The target was a response regulator from Chloroflexota, possibly a single domain of the full protein.

Target sequence: MNQRLQILSIEDDPEMSGLIQLIFERLGHRVIGAKRGEFGLEFIKSLQPDILLLDIMLPDINGWEIYRQMKEDEDLADIPVIIVSARSQARDAAAGLKVVGNDQYVEKPFDVQKLVGAVDRVLEAVA

Starting minibinder sequence: GKEEKLKTLREGRAILSKMIASDEKDPAIIGAALKAARKKLNKALGAPDPKNPAVQVTPGGDPSKEDLEALRKIINVVIRKTEAQ

Predicted complex (target, then binder):
Amino acid sequence: MNQRLQILSIEDDPEMSGLIQLIFERLGHRVIGAKRGEFGLEFIKSLQPDILLLDIMLPDINGWEIYRQMKEDEDLADIPVIIVSARSQARDAAAGLKVVGNDQYVEKPFDVQKLVGAVDRVLEAVA
Amino acid sequence: GKEEKLKTLREGRAILSKMIASDEKDPAIIGAALKAARKKLNKALGAPDPKNPAVQVTPGGDPSKEDLEALRKIINVVIRKTEAQ
Repeated sequence: MNQRLQILSIEDDPEMSGLIQLIFERLGHRVIGAKRGEFGLEFIKSLQPDILLLDIMLPDINGWEIYRQMKEDEDLADIPVIIVSARSQARDAAAGLKVVGNDQYVEKPFDVQKLVGAVDRVLEAVA
Repeated sequence: GKEEKLKTLREGRAILSKMIASDEKDPAIIGAALKAARKKLNKALGAPDPKNPAVQVTPGGDPSKEDLEALRKIINVVIRKTEAQ
């Protein structure tokens, strides 16, 4: 795949946001970074990103609520999502908070290979 | 207030719309327009410090009119939400 993807990243930590932007810029992809979830679904709907990176621990809203609402919206449900979280995936799953379909959950901290691998996995479902 | 926020947002949108409509192809000039419009957006969102913006656009290569289009979509959302307040 040689095409430039458009990635929306909702992440409030400036160091993590910078790392995400560096990784995808070097891969040749456009990254729109938003620090707040307050415009959440409206940004997602307007941009129709190829991939959403969503930090569930946002300071203003619950990122799982954004995820739930987008998956309930037929215009947004097929957008691949990578949940990014300092919380463990097992802890969230025990609370009933799980990704659906081919979406991915990436625990912080992560290295470049882990994030790129998650991107590859979400794109495989489209192929 | 609301009126001043909307004025700032509309100025940012105007920068993008003018550049998108032009024949301009120089990435440095397109990048300058992107930066200027982003500055207006972040000021309106209460995040004027360029080292800690509320919204960021990283082109992934040379800045292009597609980057301007993406930011304009963002500004339009913020305008609509502000008008509804």

All structures and outcomes below were computed, and none was confirmed by experiment.

The first variant was L45K+K73N. In the binder, Leu45 of helix 2 lay against the target's Phe39 and hydrogen-bonded through its backbone to the target's Arg36, while Lys73 of helix 3 rested on the target's Ser46 and Leu47. Benchmarked against the starting design, the variant ranked far lower for predicted binding and was dropped. It could not be placed reliably on the target. A charge beside an aromatic ring or a shorter side chain at 73 may each have cost nonpolar contact.

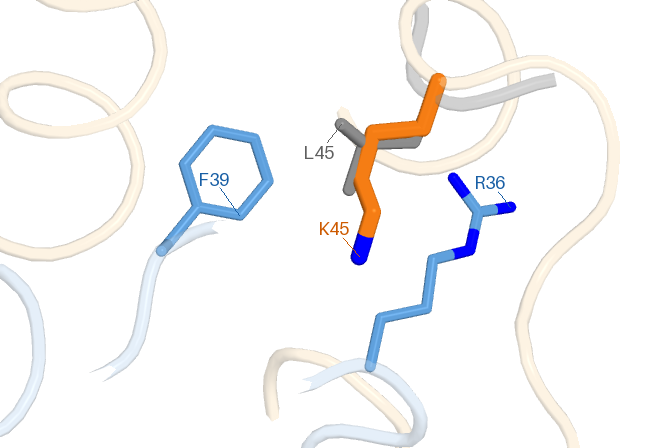
L45K near the target's Arg36 and Phe39, overlaid on the earlier pose, with the old side chain gray, the new one orange and target residues blue. Dashes in these pictures mark polar contacts in a single prediction; the description keeps to bonds found in a majority of the models.

I74Y+V78L changed helix 3, where Ile74 touched the target's Ile32, Phe43 and Leu47, and Val78 its Phe39 and Phe43. There was reason to expect much weaker binding from this pair. No dependable binding mode emerged. Both replacements were larger, so crowding of this hydrophobic patch was plausible, though neither edit could be singled out.

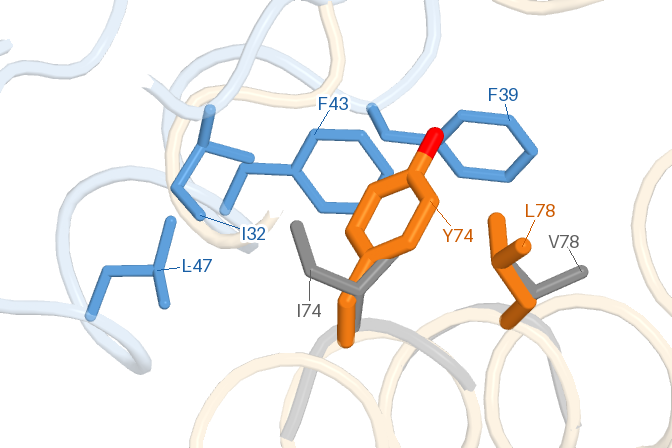
I74Y+V78L overlaid on the earlier pose, with the target's Ile32, Phe39, Phe43 and Leu47.

K73R replaced the binder lysine lying along the target's Ser46 and Leu47. Taken alone, it seemed likely in the model to bind about as tightly as the parent sequence, the best design so far, which stayed in place. Arginine only grazed those residues, suggesting that close contact there was dispensable with another long, positive side chain.

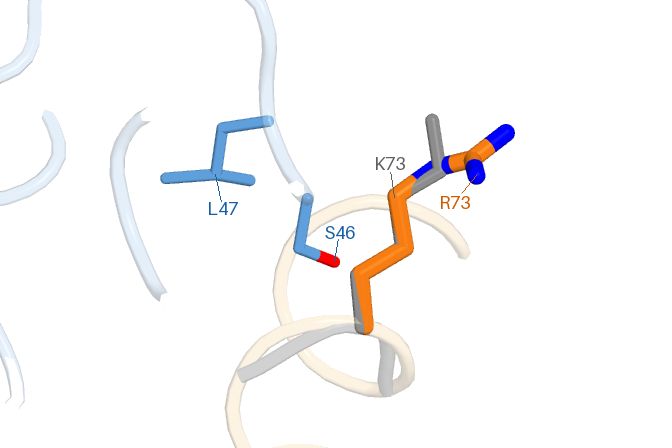
K73R beside the target's Ser46 and Leu47.

P53Q+P59D edited two binder loop prolines. Pro53 brushed the target's Lys35, and the backbone of Pro59 hydrogen-bonded to the target's Arg4. When the pair was tried, binding dropped sharply, per the model. Gln53 stayed marginal and Asp59 formed a salt bridge with Arg4, but the binder's Val57 and Ile74 lost the target's Ile32, and its Lys73 lost the target's Leu47. The rigid prolines may have helped hold the intervening strand in position.

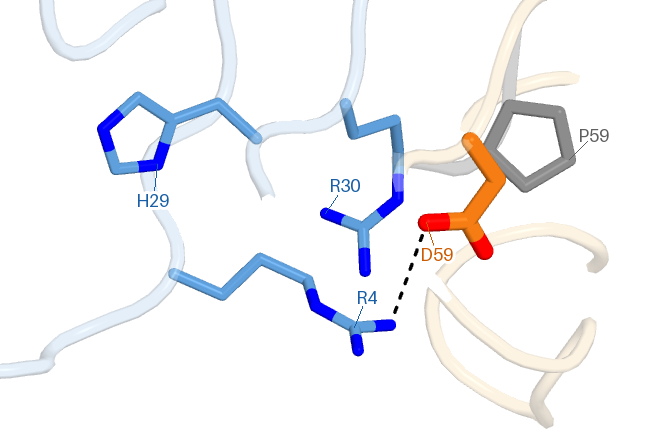
P59D with the target's Arg4, His29 and Arg30.

I74E altered the binder isoleucine set among the target's Ile32, Phe43 and Leu47. Compared with the parent sequence, it ranked far lower for predicted binding. Its placement on the target was uncertain. The likely reason was the cost of stripping water from a carboxylate among nonpolar side chains that offered no compensating charge.

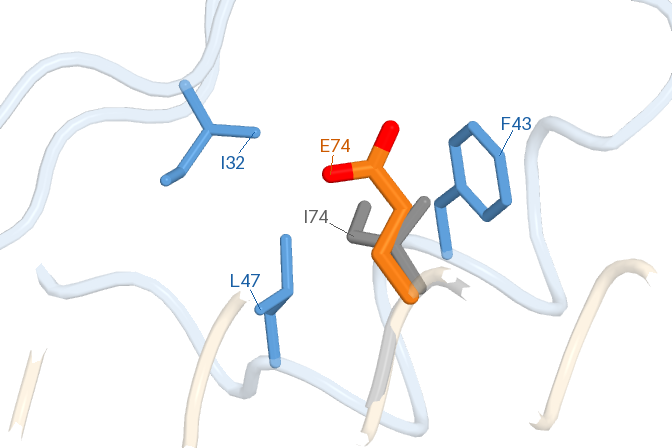
I74E overlaid on the earlier pose, with the target's Ile32, Phe43 and Leu47.

Q56S fell in the binder's strand, where Gln56 leaned on the target's Gln21, hydrogen-bonded to it, and paired backbone to backbone with the target's Gly33. The model gave reason to expect stronger binding, and the variant became the parent sequence. Ser56 kept the hydrogen bonds to both residues while giving up the broader contact with Gln21. A short side chain may have made the same polar link with less crowding and less flexibility to lose.

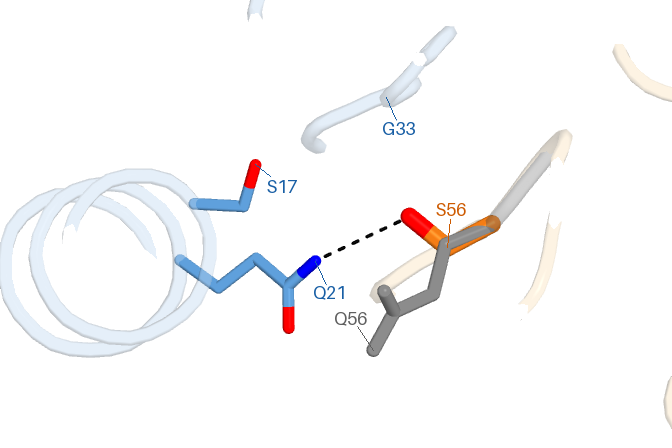
Q56S with the target's Ser17, Gln21 and Gly33.

A54V+G60E changed the loops flanking that strand. The binder's Ala54 shared a backbone hydrogen bond with the target's Lys35, and Gly60 skimmed the target's Arg4, Glu25, Gly28, His29 and Arg30. This variant was predicted to bind far less tightly than the parent sequence. Val54 kept the backbone bond and reached the target's Arg36, while Glu60 pressed against the target's Glu25. Repulsion between the glutamates was a plausible cause, as was the loss of glycine's flexibility, but the valine could not be ruled out.

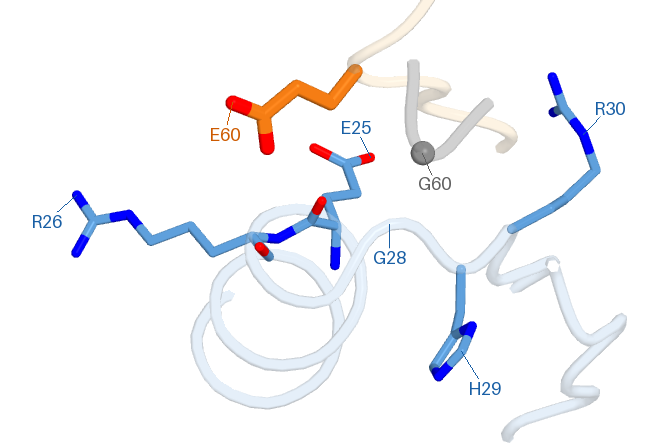
G60E with the target's Glu25, Gly28, His29 and Arg30.

D67Y+A70D lay in helix 3. The binder's Asp67 sat against the target's Arg30 in a salt bridge, and Ala70 lightly touched the target's Gln6, Arg30, Ile32 and Leu47. With both edits, modelled binding dropped. Tyr67 rested on Arg30 and hydrogen-bonded to the target's Glu25, and the binder's Glu66 also met Arg30. Asp70 took over the salt bridge, hydrogen-bonded to Gln6 and lay against Ile32. A charge beside that isoleucine may have outweighed the added contacts, although the edits were not separated.

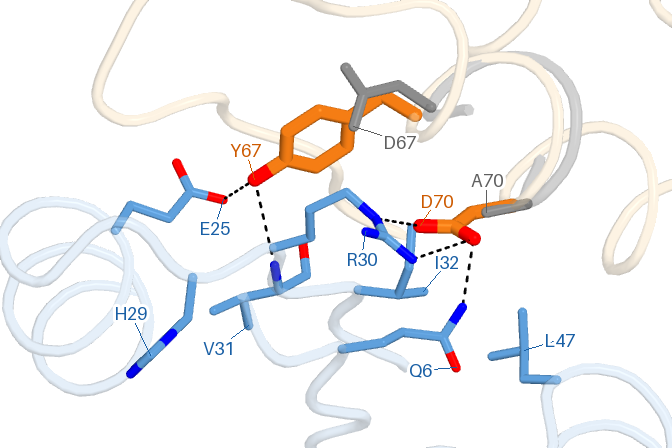
D67Y+A70D with the target's Gln6, Glu25, Arg30 and Ile32.

D62P replaced a binder loop aspartate that had only glancing contact with the target's Arg4. Set against the parent sequence, it ranked about equally for predicted binding and was not kept. Pro62 was just as peripheral, and the binder's Asp67 gained a salt bridge with Arg4. The loop apparently tolerated both stiffening and the loss of a charge here.

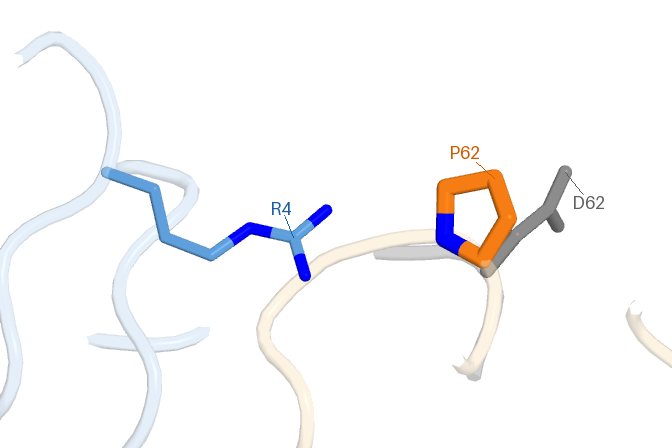
D62P near the target's Arg4.

K73R+I74H changed neighbors in helix 3, with Lys73 on the target's Ser46 and Leu47, and Ile74 on its Ile32, Phe43 and Leu47. There was reason to expect far weaker binding. The model found no trustworthy arrangement for the complex. Because K73R alone had been neutral on the starting design, suspicion fell on histidine, whose flat, polar ring probably suited the hydrophobic patch poorly.

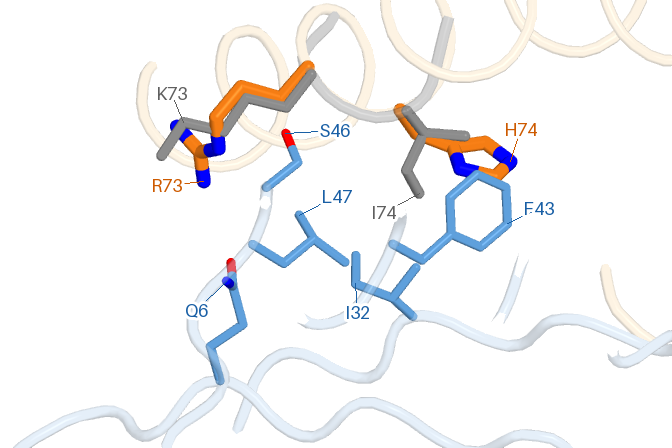
K73R+I74H overlaid on the earlier pose, with the target's Ile32, Phe43, Ser46 and Leu47.

A33S+S64N involved the binder's Ala33, in helix 2 with no lasting target contact, and Ser64, a loop residue just within reach of the target's Arg4 and Arg30. The variant was predicted to bind more tightly and became the parent sequence, carrying Q56S with it. Ser33 stayed clear of the target and Asn64 remained marginal. The binder's Asp67 gained a salt bridge with Arg4, but that had also appeared with D62P to no benefit, so the contacts did not explain the gain.

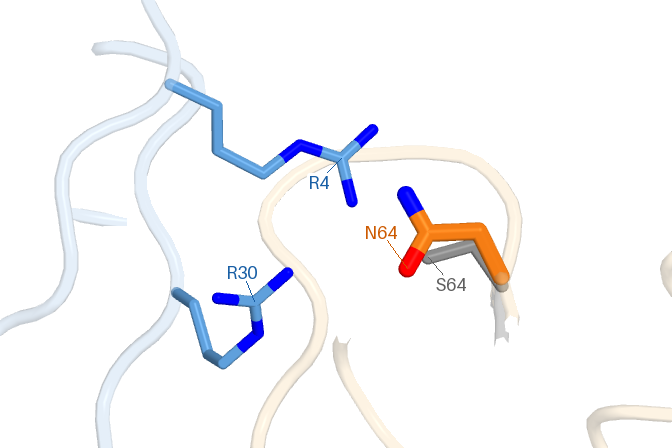
S64N near the target's Arg4 and Arg30.

K81W replaced a lysine late in the binder's helix 3 that lay against the target's Phe39 and Glu42. On trying it, binding held steady, per the model, and the parent sequence was retained. Trp81 touched Phe39 but lost Glu42. Contact between the aromatic rings may have roughly offset what the lysine had offered the glutamate.

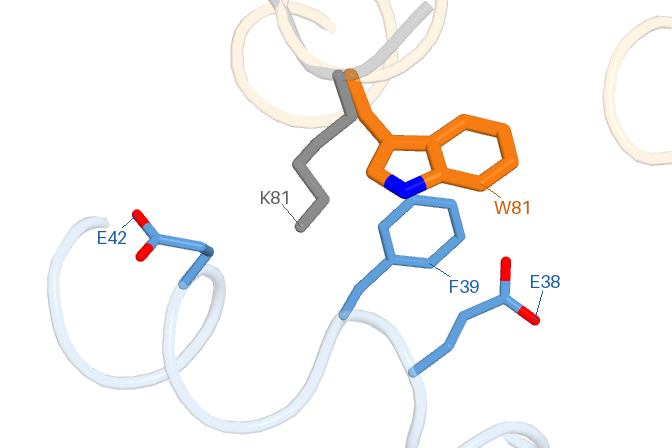
K81W with the target's Glu38, Phe39 and Glu42.

I74M returned to the binder's Ile74, which in this parent sequence touched the target's Phe43 and Leu47. The variant ranked level with the parent sequence for predicted binding and was not adopted. Met74 kept both and reached the target's Ile32. Elsewhere, the binder's Ser56 gained a hydrogen bond to the backbone of the target's Gly33, and its Val57 met the target's Arg30. A flexible, nonpolar chain seemed to fit without adding any advantage.

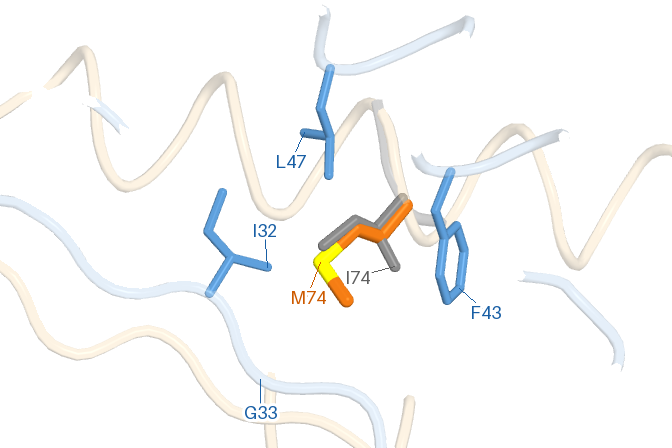
I74M with the target's Ile32, Phe43 and Leu47.

I74L swapped the same isoleucine, on the target's Phe43 and Leu47, for its isomer. Binding was expected to be neither stronger nor weaker, and isoleucine stayed. Leu74 held the same partners, and the binder's Ser56 again gained the bond to the target's Gly33. The site appeared to need a medium-sized nonpolar side chain more than any particular branching.

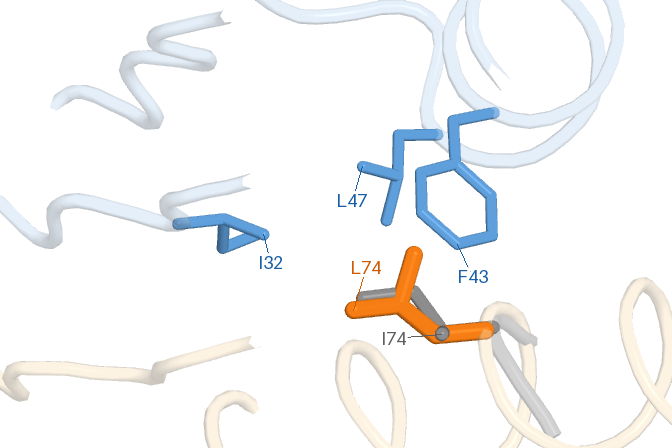
I74L with the target's Ile32, Phe43 and Leu47.

L45F+N64T changed the binder's Leu45, which touched the target's Phe39 and bonded through its backbone to the target's Arg36, and Asn64, at the fringe of the target's Arg4 and Arg30. The variant looked likely, in the model, to bind less tightly than the parent sequence. Phe45 still met Phe39 but lost the bond to Arg36, while Thr64 remained marginal. The larger ring may have shifted the backbone, or removing Asn64 may have undone part of the earlier gain.

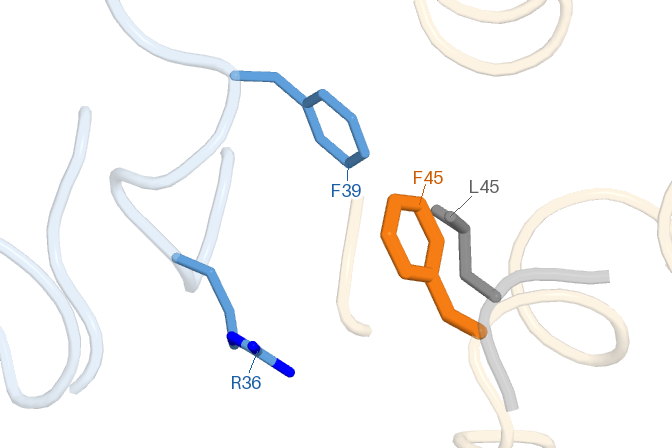
L45F with the target's Arg36 and Phe39.

A54D replaced the binder loop alanine whose backbone paired with the target's Lys35. With this edit, computed binding held steady, and it was not carried forward. Asp54 kept the pairing and added a salt bridge with the target's Arg36. Such a bridge may gain little if it is exposed, since water competes for both charges.

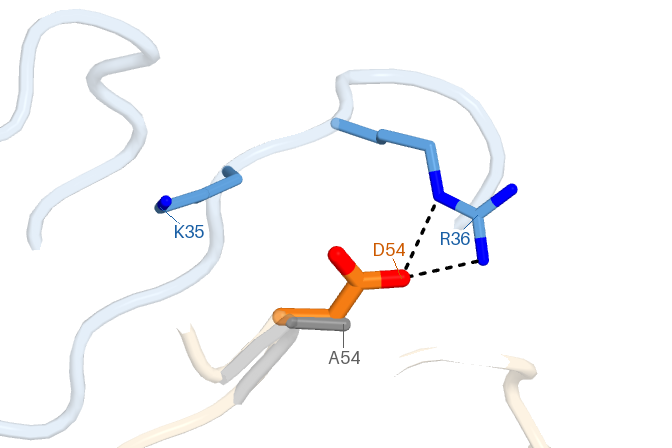
A54D with the target's Lys35 and Arg36.

T58L lay in the binder's strand, where Thr58 rested on the target's Glu25 and paired through its backbone with the target's Val31. Benchmarked against the parent sequence, it ranked about equally for predicted binding and was set aside. Leu58 kept the pairing but leaned on the target's Gln21 instead, and the binder's Ser56 gained the bond to the target's Gly33. The backbone probably mattered more here than the side chain.

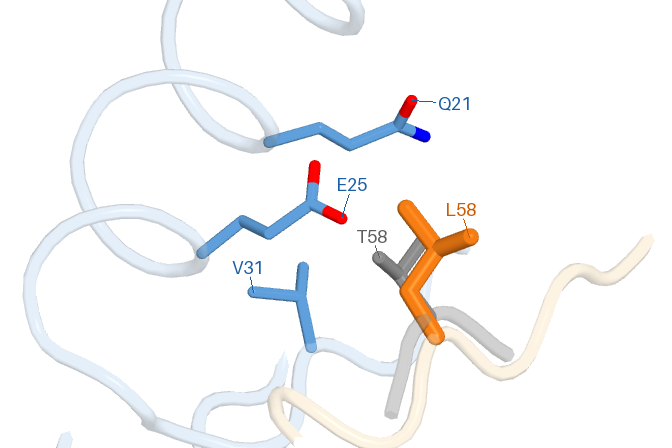
T58L with the target's Gln21, Glu25 and Val31.

V55Q changed a valine in the binder's strand that sat against the target's Phe43. There was reason to expect much weaker binding. Gln55 still touched Phe43 and reached the target's Ala34, while the binder's Ser56, Val57 and Val77 gained contacts with the target's Gly33, Arg30 and Phe39, respectively. The additions evidently did not compensate, perhaps because a polar amide had entered a hydrophobic region in place of a residue that favors strands.

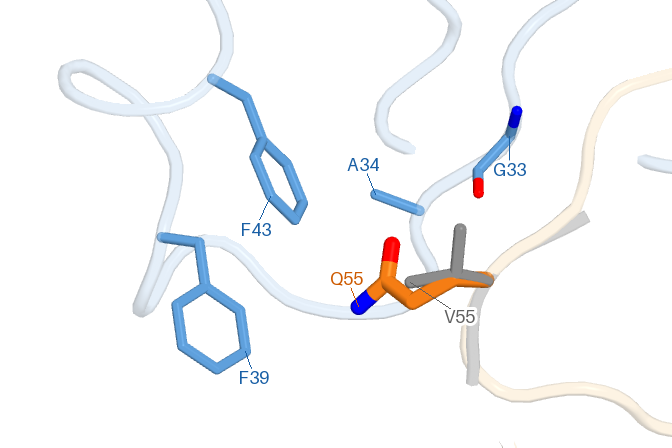
V55Q with the target's Gly33, Ala34, Phe39 and Phe43.

The best design overall was A33S+Q56S+S64N, which ranked far above the starting design for predicted binding and had a confidently modelled interface.

Final sequence: GKEEKLKTLREGRAILSKMIASDEKDPAIIGASLKAARKKLNKALGAPDPKNPAVSVTPGGDPNKEDLEALRKIINVVIRKTEAQ

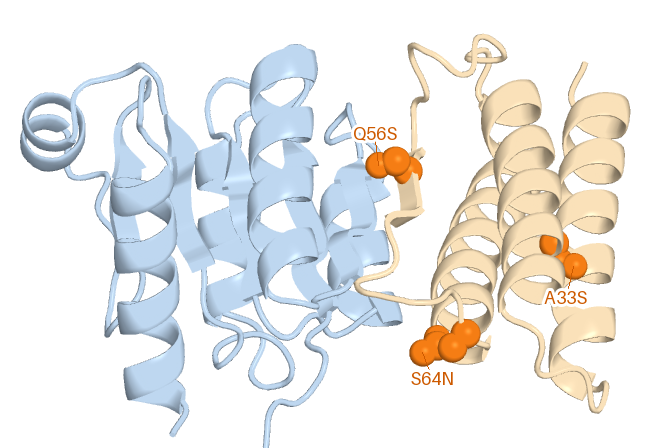
The final complex, with the target pale blue, the binder pale orange and side chains that differ from the start as orange spheres.

The predictions favored a binder that covered the target's Phe39, Phe43 and Leu47 with nonpolar side chains, supplied by Leu45, Val55, Ile74, Val77 and Val78. Binder position 74 accepted isoleucine, leucine or methionine. Glutamate there and glutamine at 55 were strongly disfavored, as were the paired edits that brought tyrosine or histidine to 74.

They also favored keeping the backbone pairing of binder positions 54, 56 and 58 with the target's Lys35, Gly33 and Val31, with a small polar serine at 56 facing the target's Gln21. Around this core, the binder's Glu66 and Asp67 met the target's Arg30, Asp67 also reached its Arg4, and Asn52 bonded to its Lys35. Ser33 and Asn64 were favored as a pair, while positions 54, 58, 62, 73 and 81 each tolerated a substitution.

On the less certain evidence of paired edits, the predictions favored keeping the binder's Pro53, Pro59 and Gly60, and avoiding acidic side chains beside the target's Glu25 or Ile32. Extra contacts and salt bridges did not by themselves improve predicted binding.